# Designing an antibody Fv against an archaeal DUF424 family protein

The target, a DUF424 family protein from Archaea: MIYVKYHKDVIAMCDEDLIGKKFEDSDRQLEISERFYKGELVSEEEAVDILKKGENMNLVGEEVISLALKEKIINEQDVIKIGGVKHAQIYSVA

The starting Fv, numbered sequentially along each chain: VH: EVQLVQSGGDLVQPGGSLRLSCAVSGFTYDSPLFTWVRQAPGRGLEWVSLILQDVLRFYADSVKGRFTISRDNSKNTLYLQMNSLRVEDTAVYYCARAVFHRNHRFSLDYWGQGTLVTVSS VL: DIQMTQSPSALSASVGDRVTITCQASQDIGTYRNWYQQKPGKAPKLLIYDASKLQTGVPSRFSGGGSGTDFTFTISSLQPEDIATYYCHQSWGFRNTFGQGTKVELK

This is the structural model for those sequences.
Amino acid sequence: MIYVKYHKDVIAMCDEDLIGKKFEDSDRQLEISERFYKGELVSEEEAVDILKKGENMNLVGEEVISLALKEKIINEQDVIKIGGVKHAQIYSVA
Amino acid sequence: EVQLVQSGGDLVQPGGSLRLSCAVSGFTYDSPLFTWVRQAPGRGLEWVSLILQDVLRFYADSVKGRFTISRDNSKNTLYLQMNSLRVEDTAVYYCARAVFHRNHRFSLDYWGQGTLVTVSS
Amino acid sequence: DIQMTQSPSALSASVGDRVTITCQASQDIGTYRNWYQQKPGKAPKLLIYDASKLQTGVPSRFSGGGSGTDFTFTISSLQPEDIATYYCHQSWGFRNTFGQGTKVELK
């Protein structure tokens, strides 16, 4: 299951099991804050529909990133890894 | 129009602490990414820290463990908490807004006016 | 980090001269490079983003070029208001660094 939260200018999505956790490496910190990510829980099928329609998205976790890669919403070069956790941002200039 | 108005600069002793503020006005956030960049007297620009939303935080090696970037979305304000200050932290500190061009690639399109931090005994 | 080596550190030129500043990155950064202008006592101002695109309101005498690890910033005809320090900047993958700056002075 994947958390989805709608913000004014971005859709936040993260794998269910990552919520509330912090990850870091030498110079980077990633916090999976409930305020930003904890919204509606959706199936992978529903998450794919959201990924296909969204314009600006912030994605965290192996499940949601794998779906976005499979659907060619992002490329491998768009993925960064912080403390073993994958993050990607989809951002379009209007 | 976007304006970044800075405050909080001061003269402090080595080992001291200071919090810089950067108030964003003119409209609500249209970029999820903000940065701090500093410039020591007579020197070039040095990136210090960035924050994506309130989620992803990066720090330059020279400040990691001593500086903390944060933002308060209810006040549209960016902060830099500086602890364990050293003489080499003496600089004009700028906050800046990023605009994304593609995914996580950006440029700094609006800058604050700068605020001087002096660390001296 | 990706190191940005900018040259020259300073130059003097006359009004109307063509000015070229060079920046070398420690690795290929594609088009994820920007140029900033800073006048004394002022904050930097974005001039060129995405390698060669002019920011809104920036005169067409400014241009960016080059590829891979070697790239350039050019002022085709120097004007008095162009006296400033110029910085290259890379923004590859959230990591970002600036060149050391080039001070442009009037001859």

Every structure and binding outcome here is a computed prediction, with no experimental measurement behind it.

## CDR-H2 and the target strand at Q29–E31

We begin with heavy-chain R57D. R57 makes a backbone hydrogen bond with target Q29 and a salt bridge with target E31. Versus the running best, here the starting design, the R57D mutant is predicted to be a much weaker binder. It cannot be placed reliably on the target. Aspartate puts a negative charge beside E31, so repulsion is a likely cause.

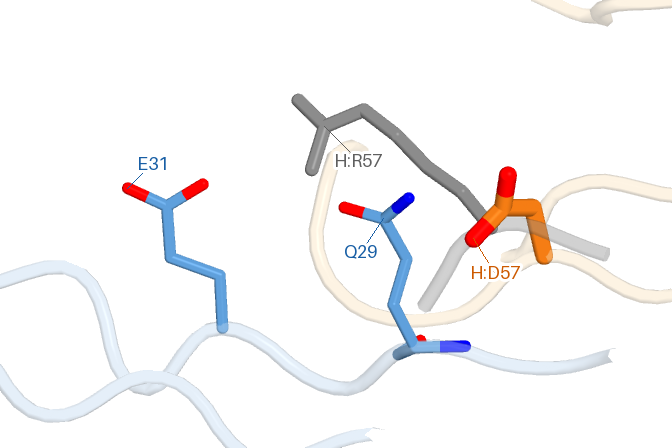
Heavy-chain R57D near target Q29 and E31, with the old side chain gray, the new one orange and target residues blue. In every panel, a dashed line is a polar contact in that particular model; the discussion ignores those that don't recur across predictions.

The next mutant combines heavy-chain L56K and R105K. L56 rests against target I82, while R105 has no lasting contact. With both introduced, predicted affinity falls sharply. Again the binding geometry is uncertain. Lysine probably suits the hydrophobic I82 surface poorly, although the paired edits cannot be judged separately.

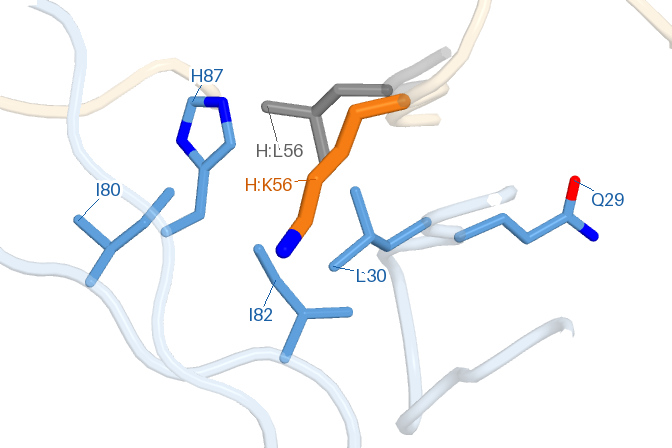
Heavy-chain L56K, laid onto the earlier design's pose, with target Q29, L30, I80, I82 and H87.

## CDR-H1 and the tip of CDR-H2

Heavy-chain T28D changes a CDR-H1 residue that only grazes target K8. Predicted binding by this mutant surpasses that of the running best, and T28D is carried forward. D28 lightly brushes target K8 and D9, and heavy-chain F58 now reaches target I80. Attraction to the lysine may help, but no salt bridge appears, so the contacts explain little.

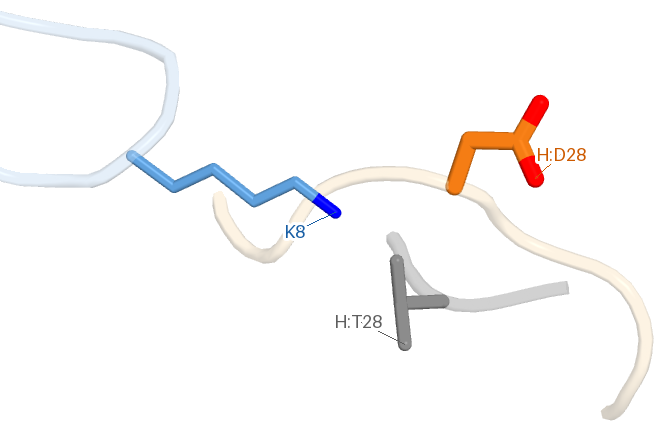
Heavy-chain T28D beside target K8.

Now take heavy-chain D54Q with V55R. D54 forms a salt bridge with target R35; V55 makes a backbone hydrogen bond with target E31 and nestles against F36 and Y37. When the pair is introduced into the running best, modelled binding declines steeply. No dependable pose emerges. R35 loses its acidic partner and an aromatic patch receives a long, charged side chain, and either change could be responsible.

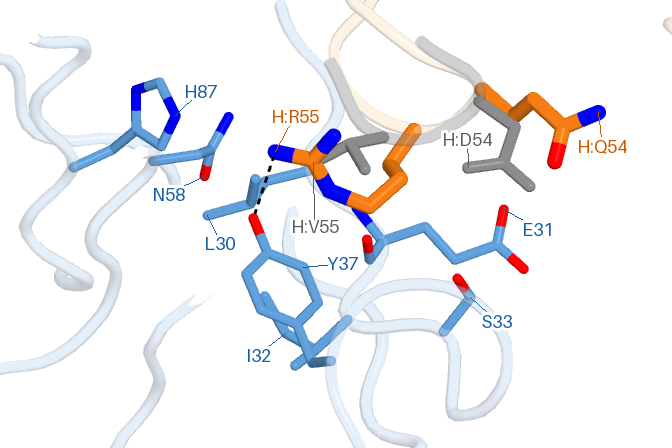
Heavy-chain D54Q and V55R among target L30, E31, I32, S33, Y37, N58 and H87.

## Loop contacts with target Q89, Y91 and F36

Heavy-chain F100L replaces a CDR-H3 ring that lies against target Q89 and Y91. Versus the running best, this mutant is expected to bind far more weakly. Leucine touches the same residues, though heavy-chain F58 loses target I80. The shape of the contact probably matters: a branched side chain cannot offer Y91 the broad, flat face of a ring.

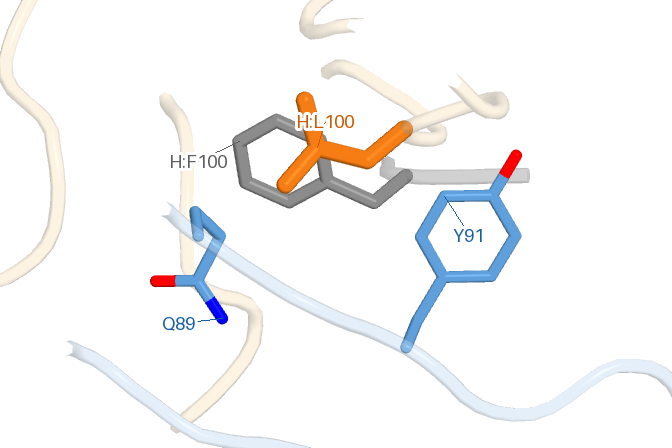
Heavy-chain F100L against target Q89 and Y91.

Heavy-chain N103Y alters a residue whose backbone hydrogen-bonds to target Q89 and to the backbone of Y91. With N103Y introduced, computed affinity drops a long way. The tyrosine leans on target D78, and those hydrogen bonds are gone. Its bulk likely pulls the loop away from the target strand, showing how a side-chain edit can cost main-chain interactions.

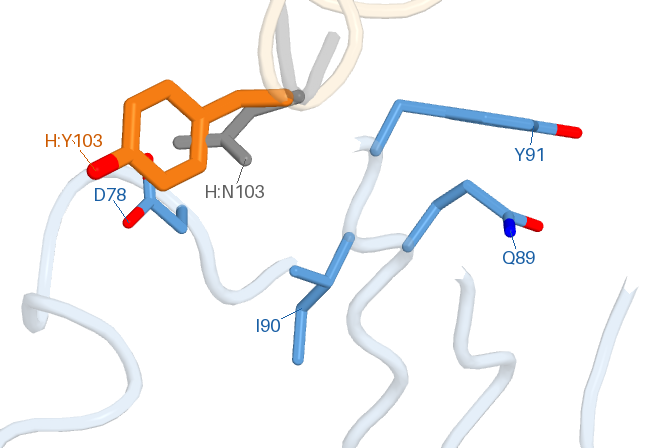
Heavy-chain N103Y with target D78, Q89, I90 and Y91.

Heavy-chain V55Y and F58H come together. V55 contacts target E31, F36 and Y37, and F58 lies against target R28 and I80. Predicted binding by this mutant trails that of the running best by a wide margin. Y55 keeps E31 and F36 but loses Y37, while H58 keeps R28 and trades I80 for hydrogen bonds to target D27. Heavy-chain N103 also loses its backbone bond with target Y91. The new polar contacts apparently do not repay these losses, though neither edit can be singled out.

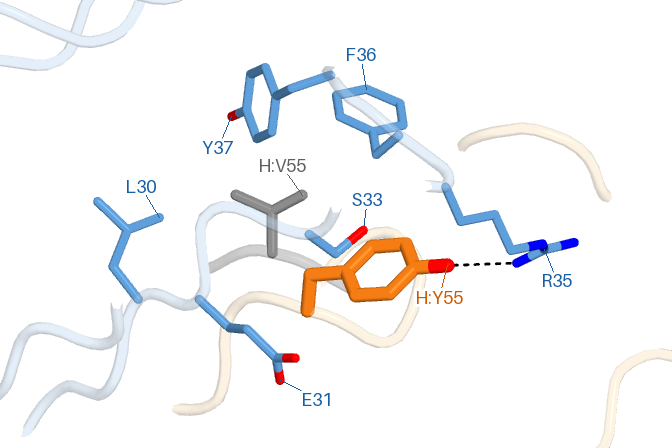
Heavy-chain V55Y with target L30, E31, S33, R35, F36 and Y37.

Heavy-chain H104M replaces a histidine that rests on target D78. When H104M is introduced into the running best, predicted binding improves, and the edit is kept. Methionine contacts target D78, I80, A88 and Q89, and makes a backbone hydrogen bond with Q89. Its flexible, nonpolar chain probably fills this partly hydrophobic site better than the ring does. Elsewhere, heavy-chain N103 gains contact with target I90, and heavy-chain D30 pairs with target R35. The salt bridge from heavy-chain R57 to target E31 disappears, suggesting that it is dispensable.

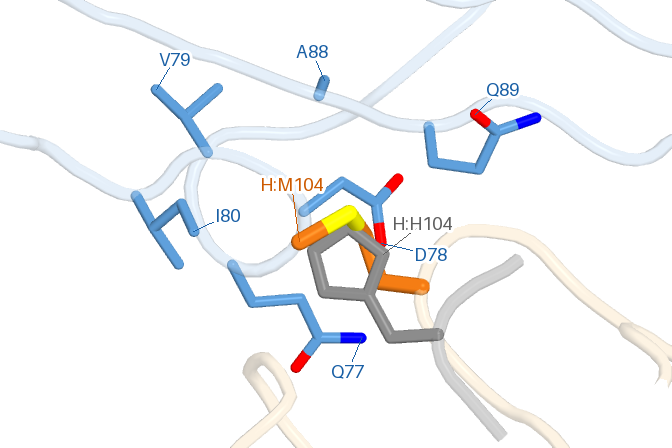
Heavy-chain H104M among target Q77, D78, V79, I80, A88 and Q89.

## CDR-H2 between target R28 and F36

Heavy-chain F58W enlarges the ring that meets target R28 and I80. Versus the running best, the F58W mutant is probably the weaker binder. Tryptophan keeps R28 and hydrogen-bonds to target D27, but leaves I80, and heavy-chain D30 loses its salt bridge with target R35. The larger ring may be difficult to accommodate here, even with an added hydrogen bond.

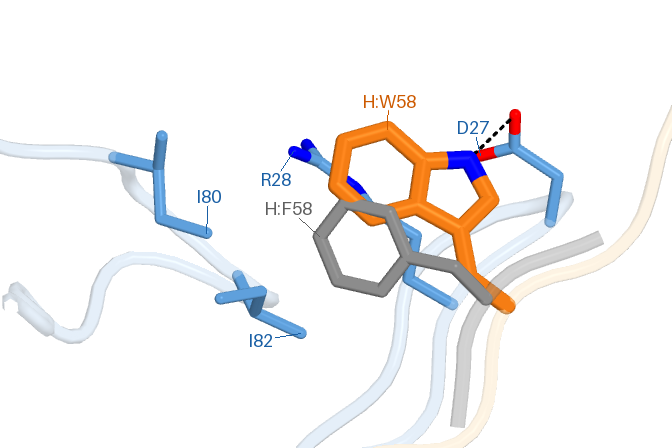
Heavy-chain F58W near target D27, R28, I80 and I82.

Next come heavy-chain Q53Y and F58V. Q53 touches target F36, and F58 again starts against target R28 and I80. With these edits introduced, predicted affinity rises, and both join the running best. Y53 spans target V10 and F36, while V58 retains only R28. Heavy-chain R105 gains a salt bridge with target D78, and the light-chain G93 backbone hydrogen-bonds to target R28. Tyrosine may cover the hydrophobic patch better, and valine may make room for the light chain, but the credit cannot be divided. Since this mutant also gives up the I80 contact and the D30 salt bridge, those losses alone are unlikely to explain F58W.

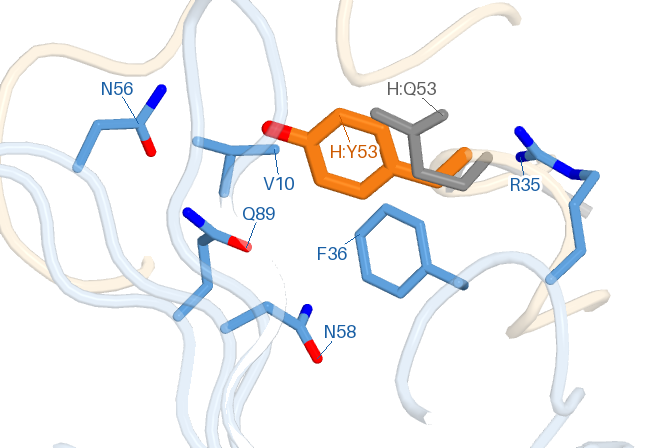
Heavy-chain Q53Y with target V10, R35, F36, N56, N58 and Q89.

Heavy-chain V55R returns, now with heavy-chain H101A. V55 sits against target F36 and Y37 and bonds to the E31 backbone, while H101 only skims target Y91. Modelled binding by this mutant falls far behind that of the running best. R55 preserves those contacts and adds hydrogen bonds to target Y37 and N58; A101 grazes target Y91 and V93. However, heavy-chain D54 loses its salt bridge with target R35. A bulky cation may disturb that neighboring pair, although H101A could also contribute.

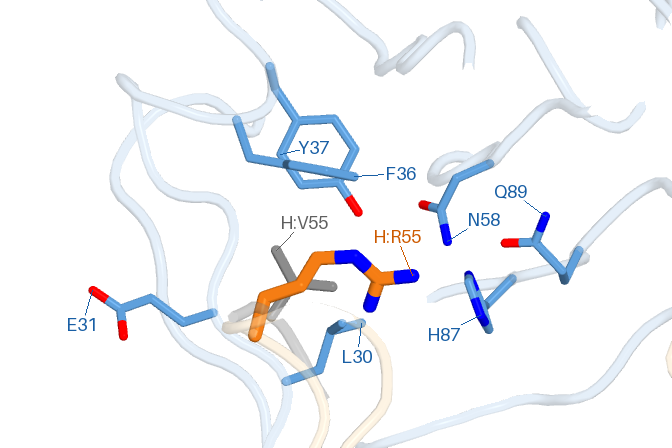
Heavy-chain V55R among target L30, E31, F36, Y37, N58, H87 and Q89.

## The H87–Y91 strand and the interface rim

Heavy-chain F100W revisits the ring lying on target Q89 and Y91. When it is introduced into the running best, predicted binding holds steady, so F100 stays. Tryptophan touches the same residues. Taken with F100L, this suggests that an aromatic face matters here, while extra ring area adds little.

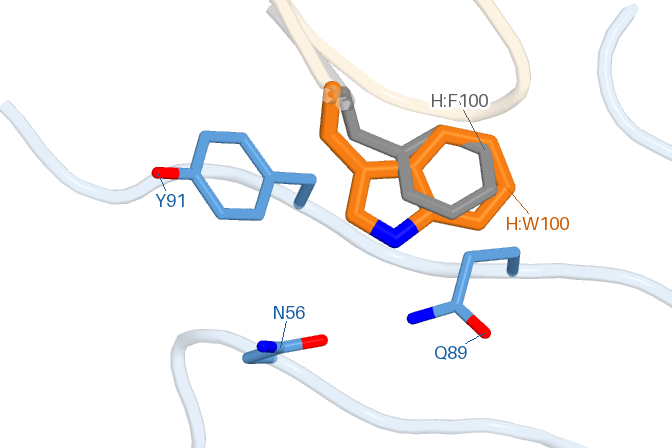
Heavy-chain F100W with target N56, Q89 and Y91.

Light-chain Y32F removes the hydroxyl from a CDR-L1 residue in faint contact with target Q77 and D78. Versus the running best, this mutant is predicted to be about an equally good binder, and it is not adopted. F32 settles against Q77. The hydroxyl seems to contribute little at this edge of the interface.

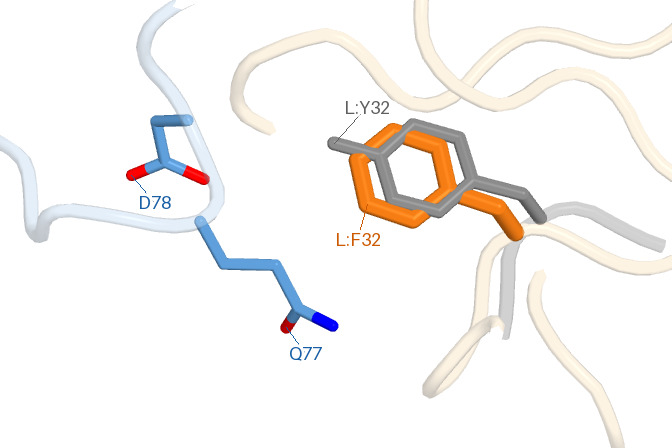
Light-chain Y32F beside target Q77 and D78.

Heavy-chain L52Q and L56S make a pair of leucines polar. L52 lightly touches target N58, H87 and Q89, whereas L56 lies firmly against target L30 and I82. With both introduced, computed affinity falls. Q52 gains hydrogen bonds to H87 and Q89, but S56 makes only glancing contacts. Lost hydrophobic packing is the likely cost, consistent with the L56K mutant, though neither mutant isolates position 56.

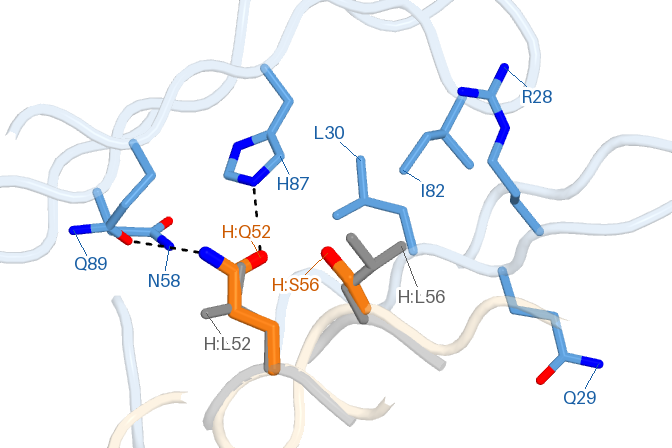
Heavy-chain L52Q and L56S with target R28, Q29, L30, N58, I82, H87 and Q89.

Heavy-chain Y29H changes a CDR-H1 residue with no persistent target contact. Predicted binding by this mutant resembles that of the running best, which keeps Y29. Histidine just reaches target K8 and D9, probably too lightly to matter.

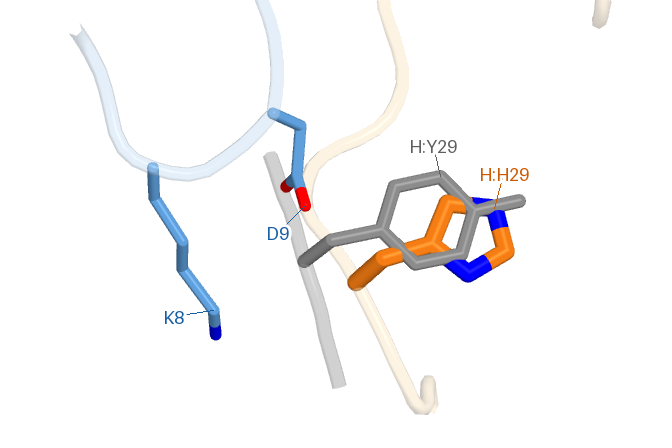
Heavy-chain Y29H near target K8 and D9.

Consider heavy-chain V58I with F100K. V58 touches target R28, and F100 covers target Q89 and Y91. When these edits are introduced into the running best, predicted binding declines greatly. I58 keeps R28, but K100 retains only Y91. Heavy-chain M104 loses its backbone bond with target Q89, and heavy-chain R105 its salt bridge with target D78. Removing the aromatic ring is the likelier cause, given F100L, although V58I is not tested alone.

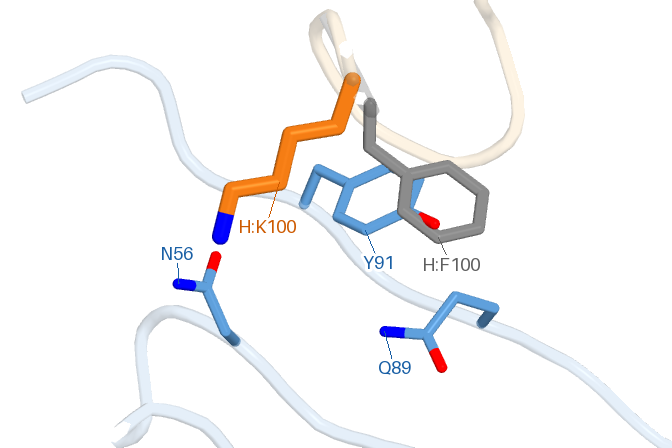
Heavy-chain F100K with target N56, Q89 and Y91.

## What the target asks of a binder

The best design overall carries heavy-chain T28D, Q53Y, F58V and H104M. It is predicted to bind far better than the starting Fv, with a confidently modelled interface.

Its sequence: VH: EVQLVQSGGDLVQPGGSLRLSCAVSGFDYDSPLFTWVRQAPGRGLEWVSLILYDVLRVYADSVKGRFTISRDNSKNTLYLQMNSLRVEDTAVYYCARAVFHRNMRFSLDYWGQGTLVTVSS VL: DIQMTQSPSALSASVGDRVTITCQASQDIGTYRNWYQQKPGKAPKLLIYDASKLQTGVPSRFSGGGSGTDFTFTISSLQPEDIATYYCHQSWGFRNTFGQGTKVELK

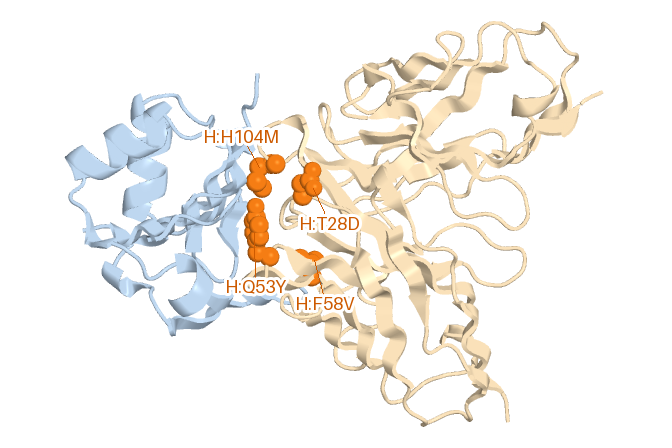
The final complex, with the target pale blue, the binder pale orange and side chains that differ from the start shown as orange spheres.

The predictions favor a binder that hydrogen-bonds to the target's backbone along two stretches. Heavy-chain V55, R57 and Y59 pair with target E31, Q29 and D27, while heavy-chain N103 and M104 pair with target Y91 and Q89.

Around these bonds, the predictions favor matched side chains. In CDR-H3, that means an aromatic ring at heavy-chain 100, a compact asparagine at 103, and a flexible hydrophobe at 104 reaching target I80 and A88. In CDR-H2, the favored combination is tyrosine at heavy-chain 53 over target V10 and F36, valine at 55 against F36 and Y37, leucine at 56 against L30 and I82, and valine at 58 beside R28, although these choices rest on paired edits. Heavy-chain D54 and R105 complement target R35 and D78, and aspartate is preferred to threonine at heavy-chain 28. Light-chain F94 adds packing against target I80 and H87, and light-chain R95 pairs with target D25 and D27.

The predictions argue against an acid at heavy-chain 57, loss of the ring at 100, and large rings at 58 or 103. Less certainly, they disfavor bulk at 55 and polar residues at 56. Above all, they caution against accepting new side-chain hydrogen bonds at the expense of existing packing, salt bridges or backbone pairing.